Student: The target is the protein GrpE from Actinomycetota: MADQAIPSEDAETEIDIEETATEVDEETPSEVENPEILILKEQNAALLADLQRVQAEFDNFRRQNAKRQADLVEQAGGTLAEKLLPVLDACDAGIQQGLEDVIPVRNALIETLQGEGLEVVAHSGVEFDPERHDAIMHEAKEDSDKTTVDEIMRSGYLWKGRTIRPAMVRTIGPA

The starting minibinder is: MRRRSSSATEEDEMDREKALEVIEIALRALEEILEEFEQEDGNPPDDWPIEILREIIRRLREIYEEVAAEEE

Here is the predicted structure of the unmutated complex.
Amino acid sequence: MADQAIPSEDAETEIDIEETATEVDEETPSEVENPEILILKEQNAALLADLQRVQAEFDNFRRQNAKRQADLVEQAGGTLAEKLLPVLDACDAGIQQGLEDVIPVRNALIETLQGEGLEVVAHSGVEFDPERHDAIMHEAKEDSDKTTVDEIMRSGYLWKGRTIRPAMVRTIGPA
Amino acid sequence: MRRRSSSATEEDEMDREKALEVIEIALRALEEILEEFEQEDGNPPDDWPIEILREIIRRLREIYEEVAAEEE
């Protein structure tokens, strides 16, 4: 029993229910009251408080463990997505070479993964976003006020809102 | 539905052969990844990543066979 968890969120009202006043029953002729009974009552109250503390700690442990297991499932999906990125890149390379029969293969991969939480970052013409894009080249344009994505050189991917790989892009905008 | 000269038809057939090679490489890579997951301890409480990977492989094999059958 590591501590007397006063800061537990127990409403001390119910804990203070075991107030020190238990000692007070005995303003009467206490010759009727057995001192051993009073000691046992205090010991029972202390044991009850300890059991309640252990129960609260166990409930908290179960809650934290359930959260950790949910986090592990989410991470496993992201790990799968990361391992599949080279396969997606190979499909993209074949399609860029004009191998049209690869298109349904890439689509099947993407559709299955999108149903599980994948998001593809592959649109040009959008405003540059450092969380989603990695600019490896930049073309200066004097008439532009914004940096935008001009070309997607390698697709980026998010898993359930978190970037697992930013898209490699060429940007265009002010120097 | 494009109709081309016999020379263009031969070019389409070579492109199909190259596409089949890309699909085979993708399938082999997927199967290797599946083997890694099947051999590792510490997967999540269910076999969710393994089940998804098997579904992807199944779908890609079907596409591979469809593309290969179109050579006739």

Nothing here has been measured; the structures and effects all come from a prediction model.

The first step changes the binder by Pro45Gly and Arg59Lys. What effect on binding is expected?

Tutor: Both sit in helix 2. Pro45 has no steady contact, while Arg59 meets the target's Ala108, forms a salt bridge with Glu111 and hydrogen-bonds to Thr112. The pair is expected to enhance binding and becomes the baseline. Gly45 grazes the target's Ala76, Lys59 keeps only the hydrogen bond, and the binder's Leu30 eases off the target's Val87. These contacts don't explain the gain, though removing proline may relax the backbone.

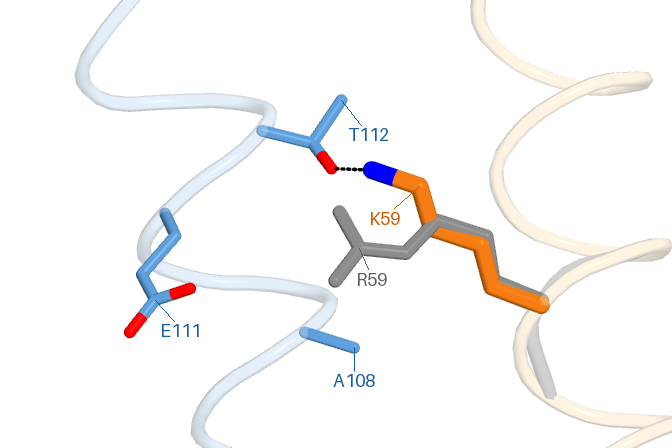
Arg59Lys beside the target's Ala108, Glu111 and Thr112, with the old side chain gray, the new one orange and target residues blue. Each close-up shows one of several predicted models, with close polar atoms joined by dashes; the text follows the consensus of the predictions, so the two can differ.

Student: What do Ala19Phe and Trp48Thr do to the interaction?

Tutor: Ala19, in helix 1, brushes the target's Leu99, Asp101 and Val102. Trp48, in helix 2, lies against the target's Gly77, Glu116 and Trp159, hydrogen-bonding to Glu116. The predicted interaction loosens greatly, leaving no reliable binding position. Threonine cannot cover what tryptophan does, and phenylalanine may crowd its site; either could be responsible.

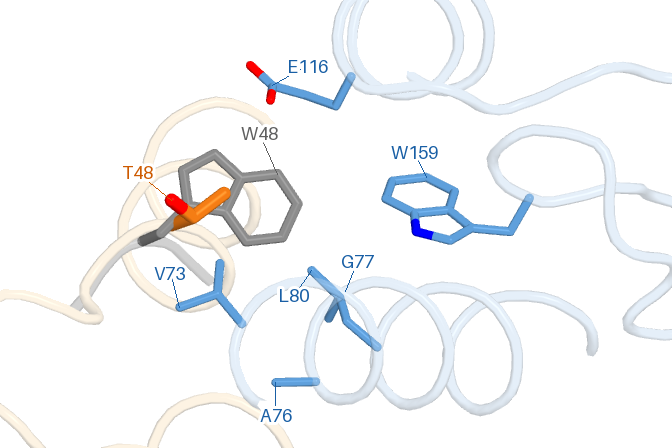
Trp48Thr with the target's Val73, Gly77, Glu116 and Trp159.

Student: True or false: Ile56Gln with Ile63Leu would impair recognition?

Tutor: In helix 2, Ile56 nestles against the target's Leu109, Thr112 and Leu113, and Ile63 against its Pro104 and Val105. True: predicted recognition is severely impaired, and the model cannot place the binder confidently. A polar amide among leucines seems the likelier culprit, though the changes aren't separated.

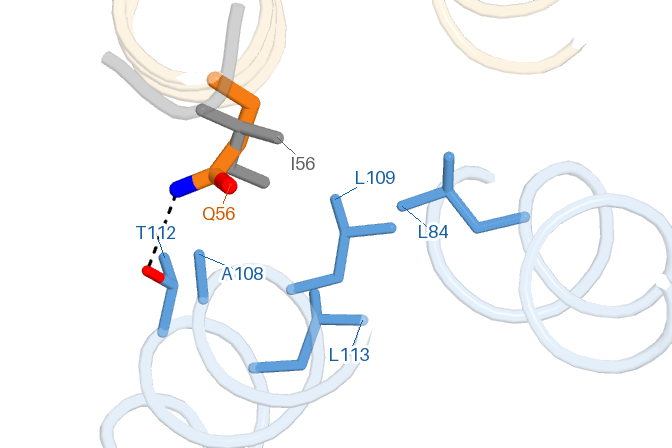
Ile56Gln near the target's Leu109, Thr112 and Leu113.

Student: Do Gly45Ser and Val67Ile make a weaker or stronger partner?

Tutor: Gly45 skims the target's Ala76, and Val67, late in helix 2, rests on its Asp101. Apparently neither, by the prediction, so the baseline stays. Ser45 grazes the target's Val73, Ile67 still meets Asp101, and the binder's Leu30 regains the target's Val87. These peripheral positions seem to tolerate modest changes.

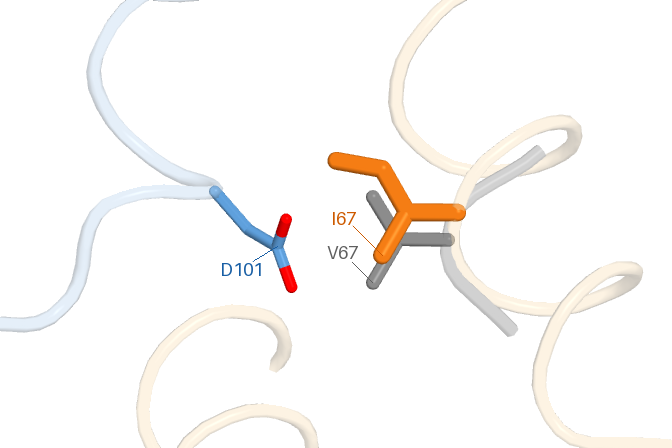
Val67Ile next to the target's Asp101.

Student: What follows for target engagement from Ile23Val and Ala26Ser?

Tutor: In helix 1, Ile23 presses on the target's Val105, and Ala26 just reaches its Val87. Engagement is predicted to be far weaker, with no convincing complex. Shortening one side chain and making the other polar may both erode the packing against these valines.

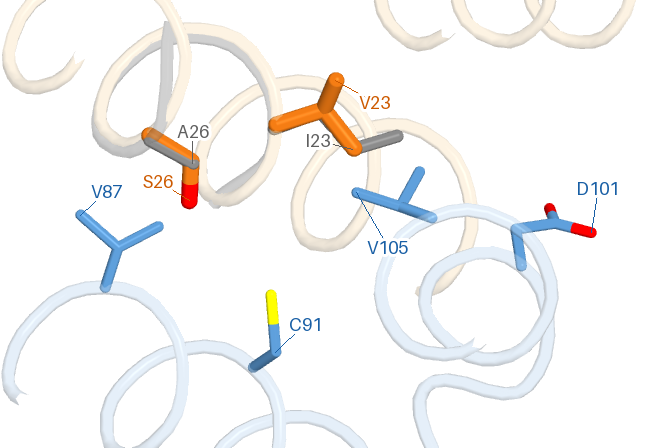
Ile23Val and Ala26Ser facing the target's Val87 and Val105.

Student: How should Ala26Phe and Ile33Phe affect binding?

Tutor: Ala26 lightly touches the target's Val87, and Ile33, further along helix 1, leans on its Lys83. They are expected to diminish binding sharply, and no dependable arrangement emerges. Two added rings may hold the helix off the target, as there may be little room above a small alanine.

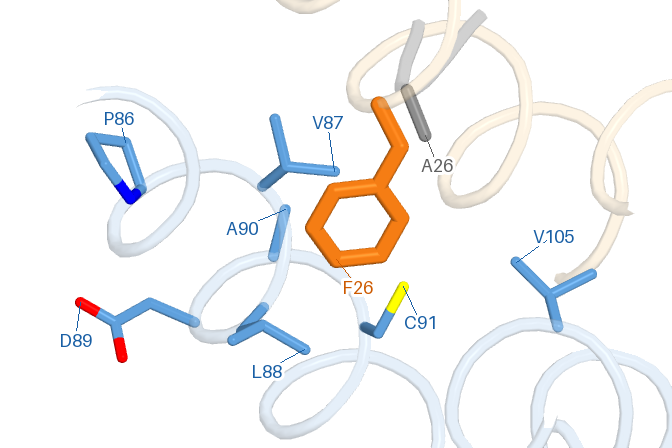
Ala26Phe laid onto the earlier design's pose, near the target's Val87, Ala90 and Cys91.

Student: What happens to the interaction with Lys18Ile and Leu53Ile?

Tutor: Lys18, in helix 1, lies along the target's loop residue Leu99, and Leu53, in helix 2, meets its Leu80. The modelled interaction loosens drastically, and the binder's placement becomes uncertain. Isoleucine branches next to the backbone, so it may fit poorly where leucine or a flexible lysine fits well.

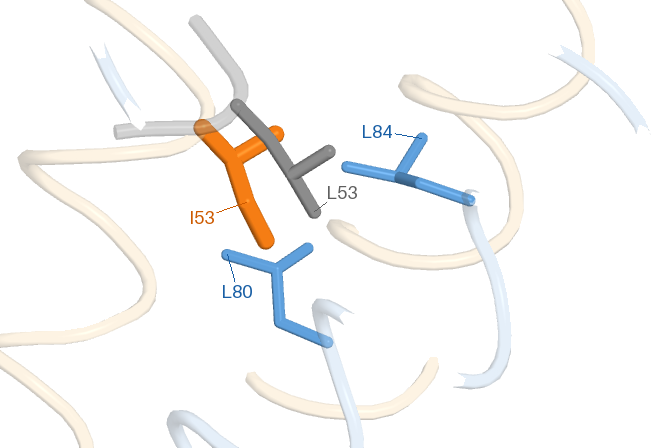
Leu53Ile by the target's Leu80 and Leu84.

Student: Would Phe37Ile with Ile56His impair recognition?

Tutor: Phe37, in helix 1, covers the target's Leu80 and Lys83, while Ile56 occupies its Leu109, Thr112 and Leu113 patch. Yes, predicted recognition suffers badly, with no trustworthy pose. Again a polar residue at 56 accompanies a collapse, but losing the ring at 37 could matter as much.

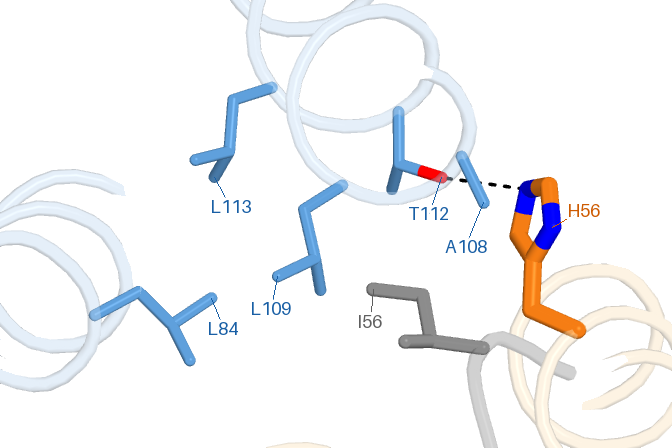
Ile56His with the target's Leu109, Thr112 and Leu113.

Student: Is the Ala26Ile and Leu30Arg variant a stronger or weaker partner?

Tutor: Ala26 is at the edge of the target's Val87, and Leu30, one turn along, lightly contacts its Leu84 and Val87. Much weaker, the model suggests, finding no clear way to dock it. Arginine would bring charge into a greasy patch, and isoleucine adds bulk. Even light contacts may leave little freedom.

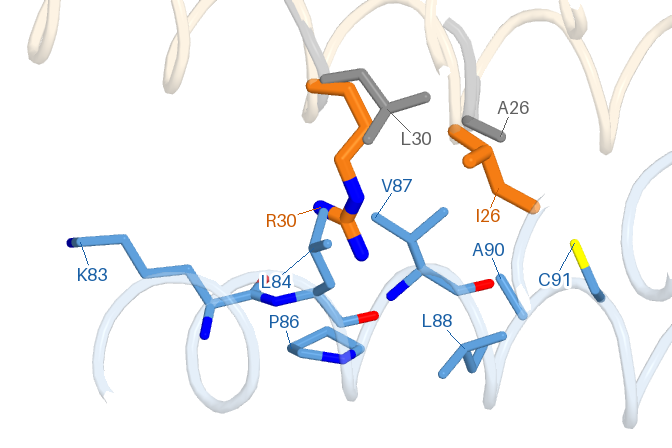
Leu30Arg and Ala26Ile laid onto the earlier design's pose, near the target's Leu84 and Val87.

Student: What would Arg16Ile and Ile23Val mean for engagement?

Tutor: Arg16, in helix 1, sits just within reach of the target's Asp101, and Ile23 contacts its Val105. Predicted engagement is far weaker, with no settled position. Ile23Val has now featured in two collapses, hinting that the extra carbon matters, although losing a positive charge near Asp101 could also hurt.

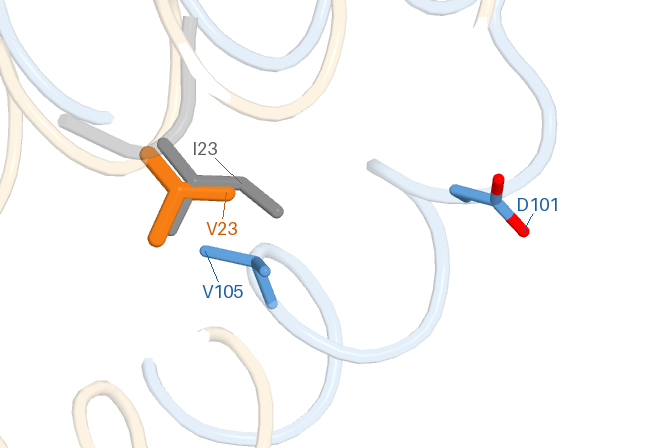
Ile23Val near the target's Asp101 and Val105.

Student: What is expected from Val22Leu and Phe37Lys?

Tutor: Val22, in helix 1, meets the target's Val102, and Phe37 spans its Leu80 and Lys83. Binding is expected to fall steeply, and the modelled complex is unreliable. Lysine would trade a hydrophobic ring for a positive charge beside Lys83, while leucine may overfill the space at 22.

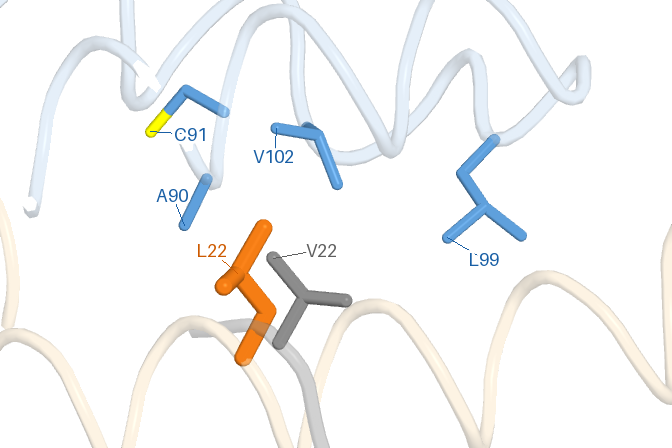
Val22Leu among the target's Ala90, Cys91, Leu99 and Val102.

Student: How does the interaction respond to Asp15Arg and Pro49Asn?

Tutor: Asp15, in helix 1, rests on the target's Leu99, and Pro49, in helix 2, grazes its Ala76 and Leu80. The predicted interaction tightens, giving a new baseline. Arg15 stays on Leu99. Asn49 sits snugly against Ala76 and Leu80 and hydrogen-bonds to the Ala76 backbone, which proline cannot do. The binder's Trp48 gains the target's Val73 but loses its hydrogen bond to Glu116. Asn49 plausibly helps, though arginine may also suit this acidic target.

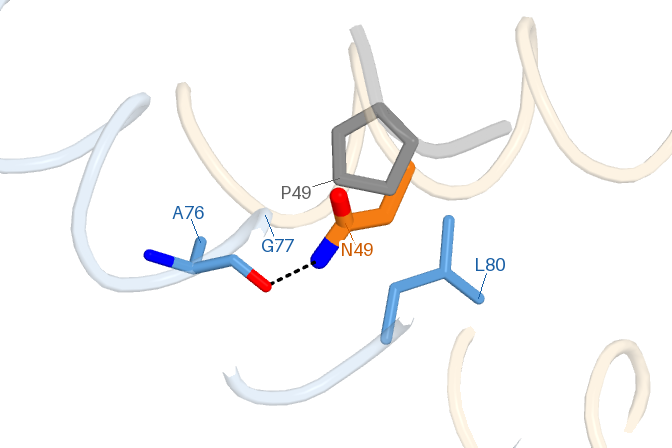
Pro49Asn with the target's Ala76, Gly77 and Leu80.

Student: Suppose I claim that Arg15Tyr and Trp48Phe impair recognition. Is that true?

Tutor: Arg15 lies on the target's Leu99, and Trp48's contacts now include its Val73. True, recognition is predicted to be impaired, so the baseline stands. Tyr15 touches the target's Gly98 and Leu99, and Phe48 its Val73 and Glu116. The contacts don't explain the loss; the smaller ring or the missing charge might.

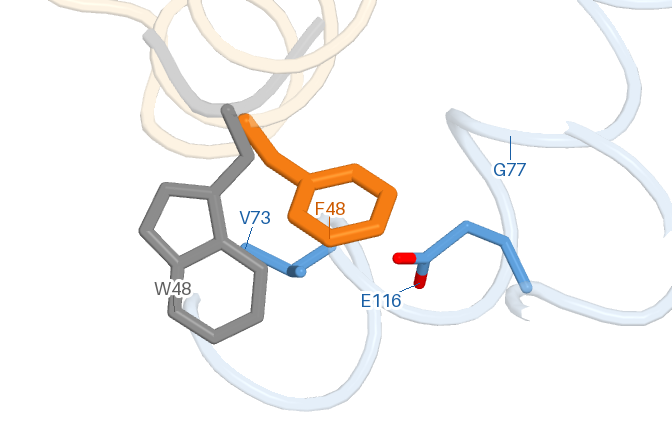
Trp48Phe beside the target's Val73, Gly77 and Glu116.

Student: Weaker or stronger with Phe37Tyr and Lys59Gln?

Tutor: Phe37 contacts the target's Leu80 and Lys83, and Lys59 hydrogen-bonds to its Thr112. Far weaker, it appears from the model. Tyr37 keeps Leu80 but loses Lys83, while Gln59 only brushes the target's Ala108 and Thr112, without the hydrogen bond. The added hydroxyl may shift the ring, and glutamine may lack the reach or charge.

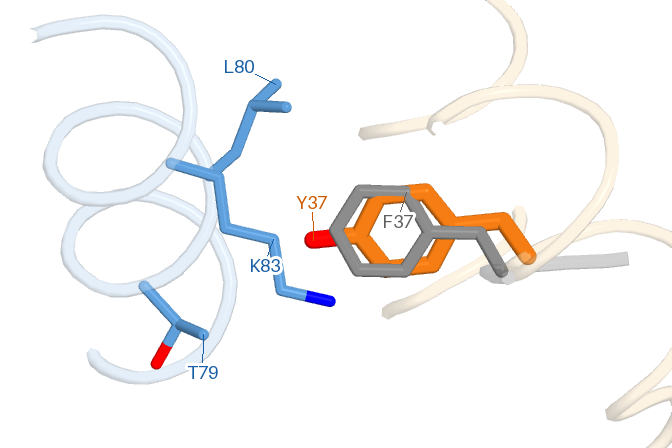
Phe37Tyr near the target's Thr79, Leu80 and Lys83.

Student: What do you predict for engagement with Ile56Met and Glu66Arg?

Tutor: Ile56 sits against the target's Leu109, Thr112 and Leu113, while Glu66, late in helix 2, has no lasting contact. Probably stronger engagement, and this becomes the baseline. Met56 keeps those neighbors and also reaches the target's Leu84. Arg66 skims the target's Pro104, and the binder's Lys59 now rests on the target's Ala108. Long, flexible and nonpolar, methionine may fill the patch better, though the charge reversal could contribute.

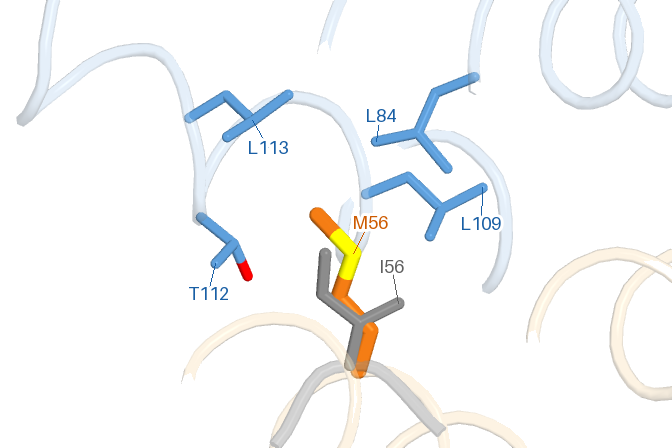
Ile56Met among the target's Leu84, Leu109, Thr112 and Leu113.

Student: What effect should Glu11Gly and Ile33His have on binding?

Tutor: Both are in helix 1, where Glu11 makes no consistent contact and Ile33 leans on the target's Lys83. They are expected to diminish binding, so neither is kept. Gly11 stays clear, His33 touches Lys83 and hydrogen-bonds to its backbone, and the binder's Leu30 gains the target's Leu84. Added contacts don't account for a decline; perhaps glycine destabilizes the helix, or histidine is too polar here.

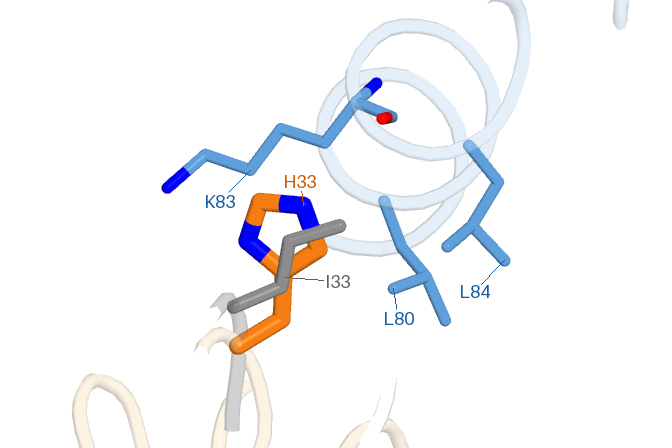
Ile33His by the target's Leu80, Lys83 and Leu84.

Student: And what do Glu40Asp and Leu60Val do to the interaction?

Tutor: Glu40, in the loop between the helices, has no steady contact, and Leu60, in helix 2, meets the target's Val105 and Leu109. Nothing notable: the predicted interaction holds, and the baseline stays. Asp40 remains clear, Val60 keeps only Val105, and the binder's Pro44 picks up the target's Leu72. A smaller hydrophobic residue seems tolerable at 60.

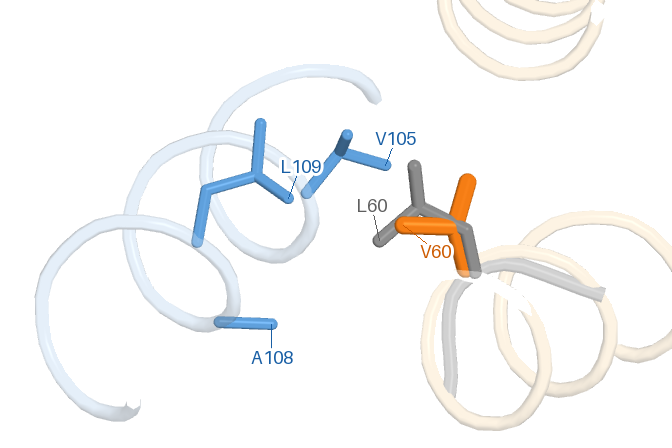
Leu60Val near the target's Val105, Ala108 and Leu109.

Student: Which design comes out best overall?

Tutor: The one carrying Asp15Arg, Pro45Gly, Pro49Asn, Ile56Met, Arg59Lys and Glu66Arg. It is predicted to bind far better than the start, with a confidently modelled interface: MRRRSSSATEEDEMRREKALEVIEIALRALEEILEEFEQEDGNPGDDWNIEILREMIRKLREIYERVAAEEE

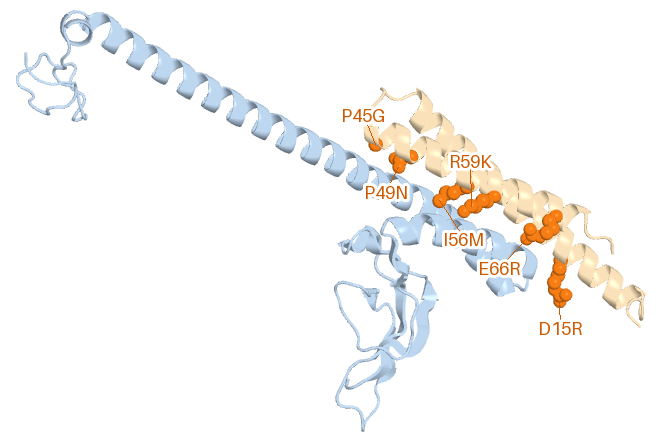
The final complex, with the target pale blue, the binder pale orange and side chains that differ from the start as orange spheres.

Student: So what does this target want from a binder?

Tutor: The predictions favor two helices laying closely fitted nonpolar side chains on the target's Leu80, Leu84, Val102, Val105, Leu109 and Leu113. In the binder, that means Val22, Ile23, Leu30, Ile33 and Phe37 on helix 1, with a small alanine at 26. On helix 2 it means Ile52, Leu53, Met56, Ile63 and leucine or valine at 60, with a large tryptophan at 48.

Around that core, they favor polar groups with partners: the binder's Asn49 with the target's Ala76 backbone, Lys59 with Thr112, Glu36 with Lys83 and Arg16 with Asp101. The binder's Arg15 and Lys18 lay long side chains on the target's Leu99.

They argue against polar residues at 30 or 56, replacing Ala26 or Phe37, and shrinking Ile23 or Trp48. Since every change came paired with another, these preferences are inferences, firmest where several variants agree.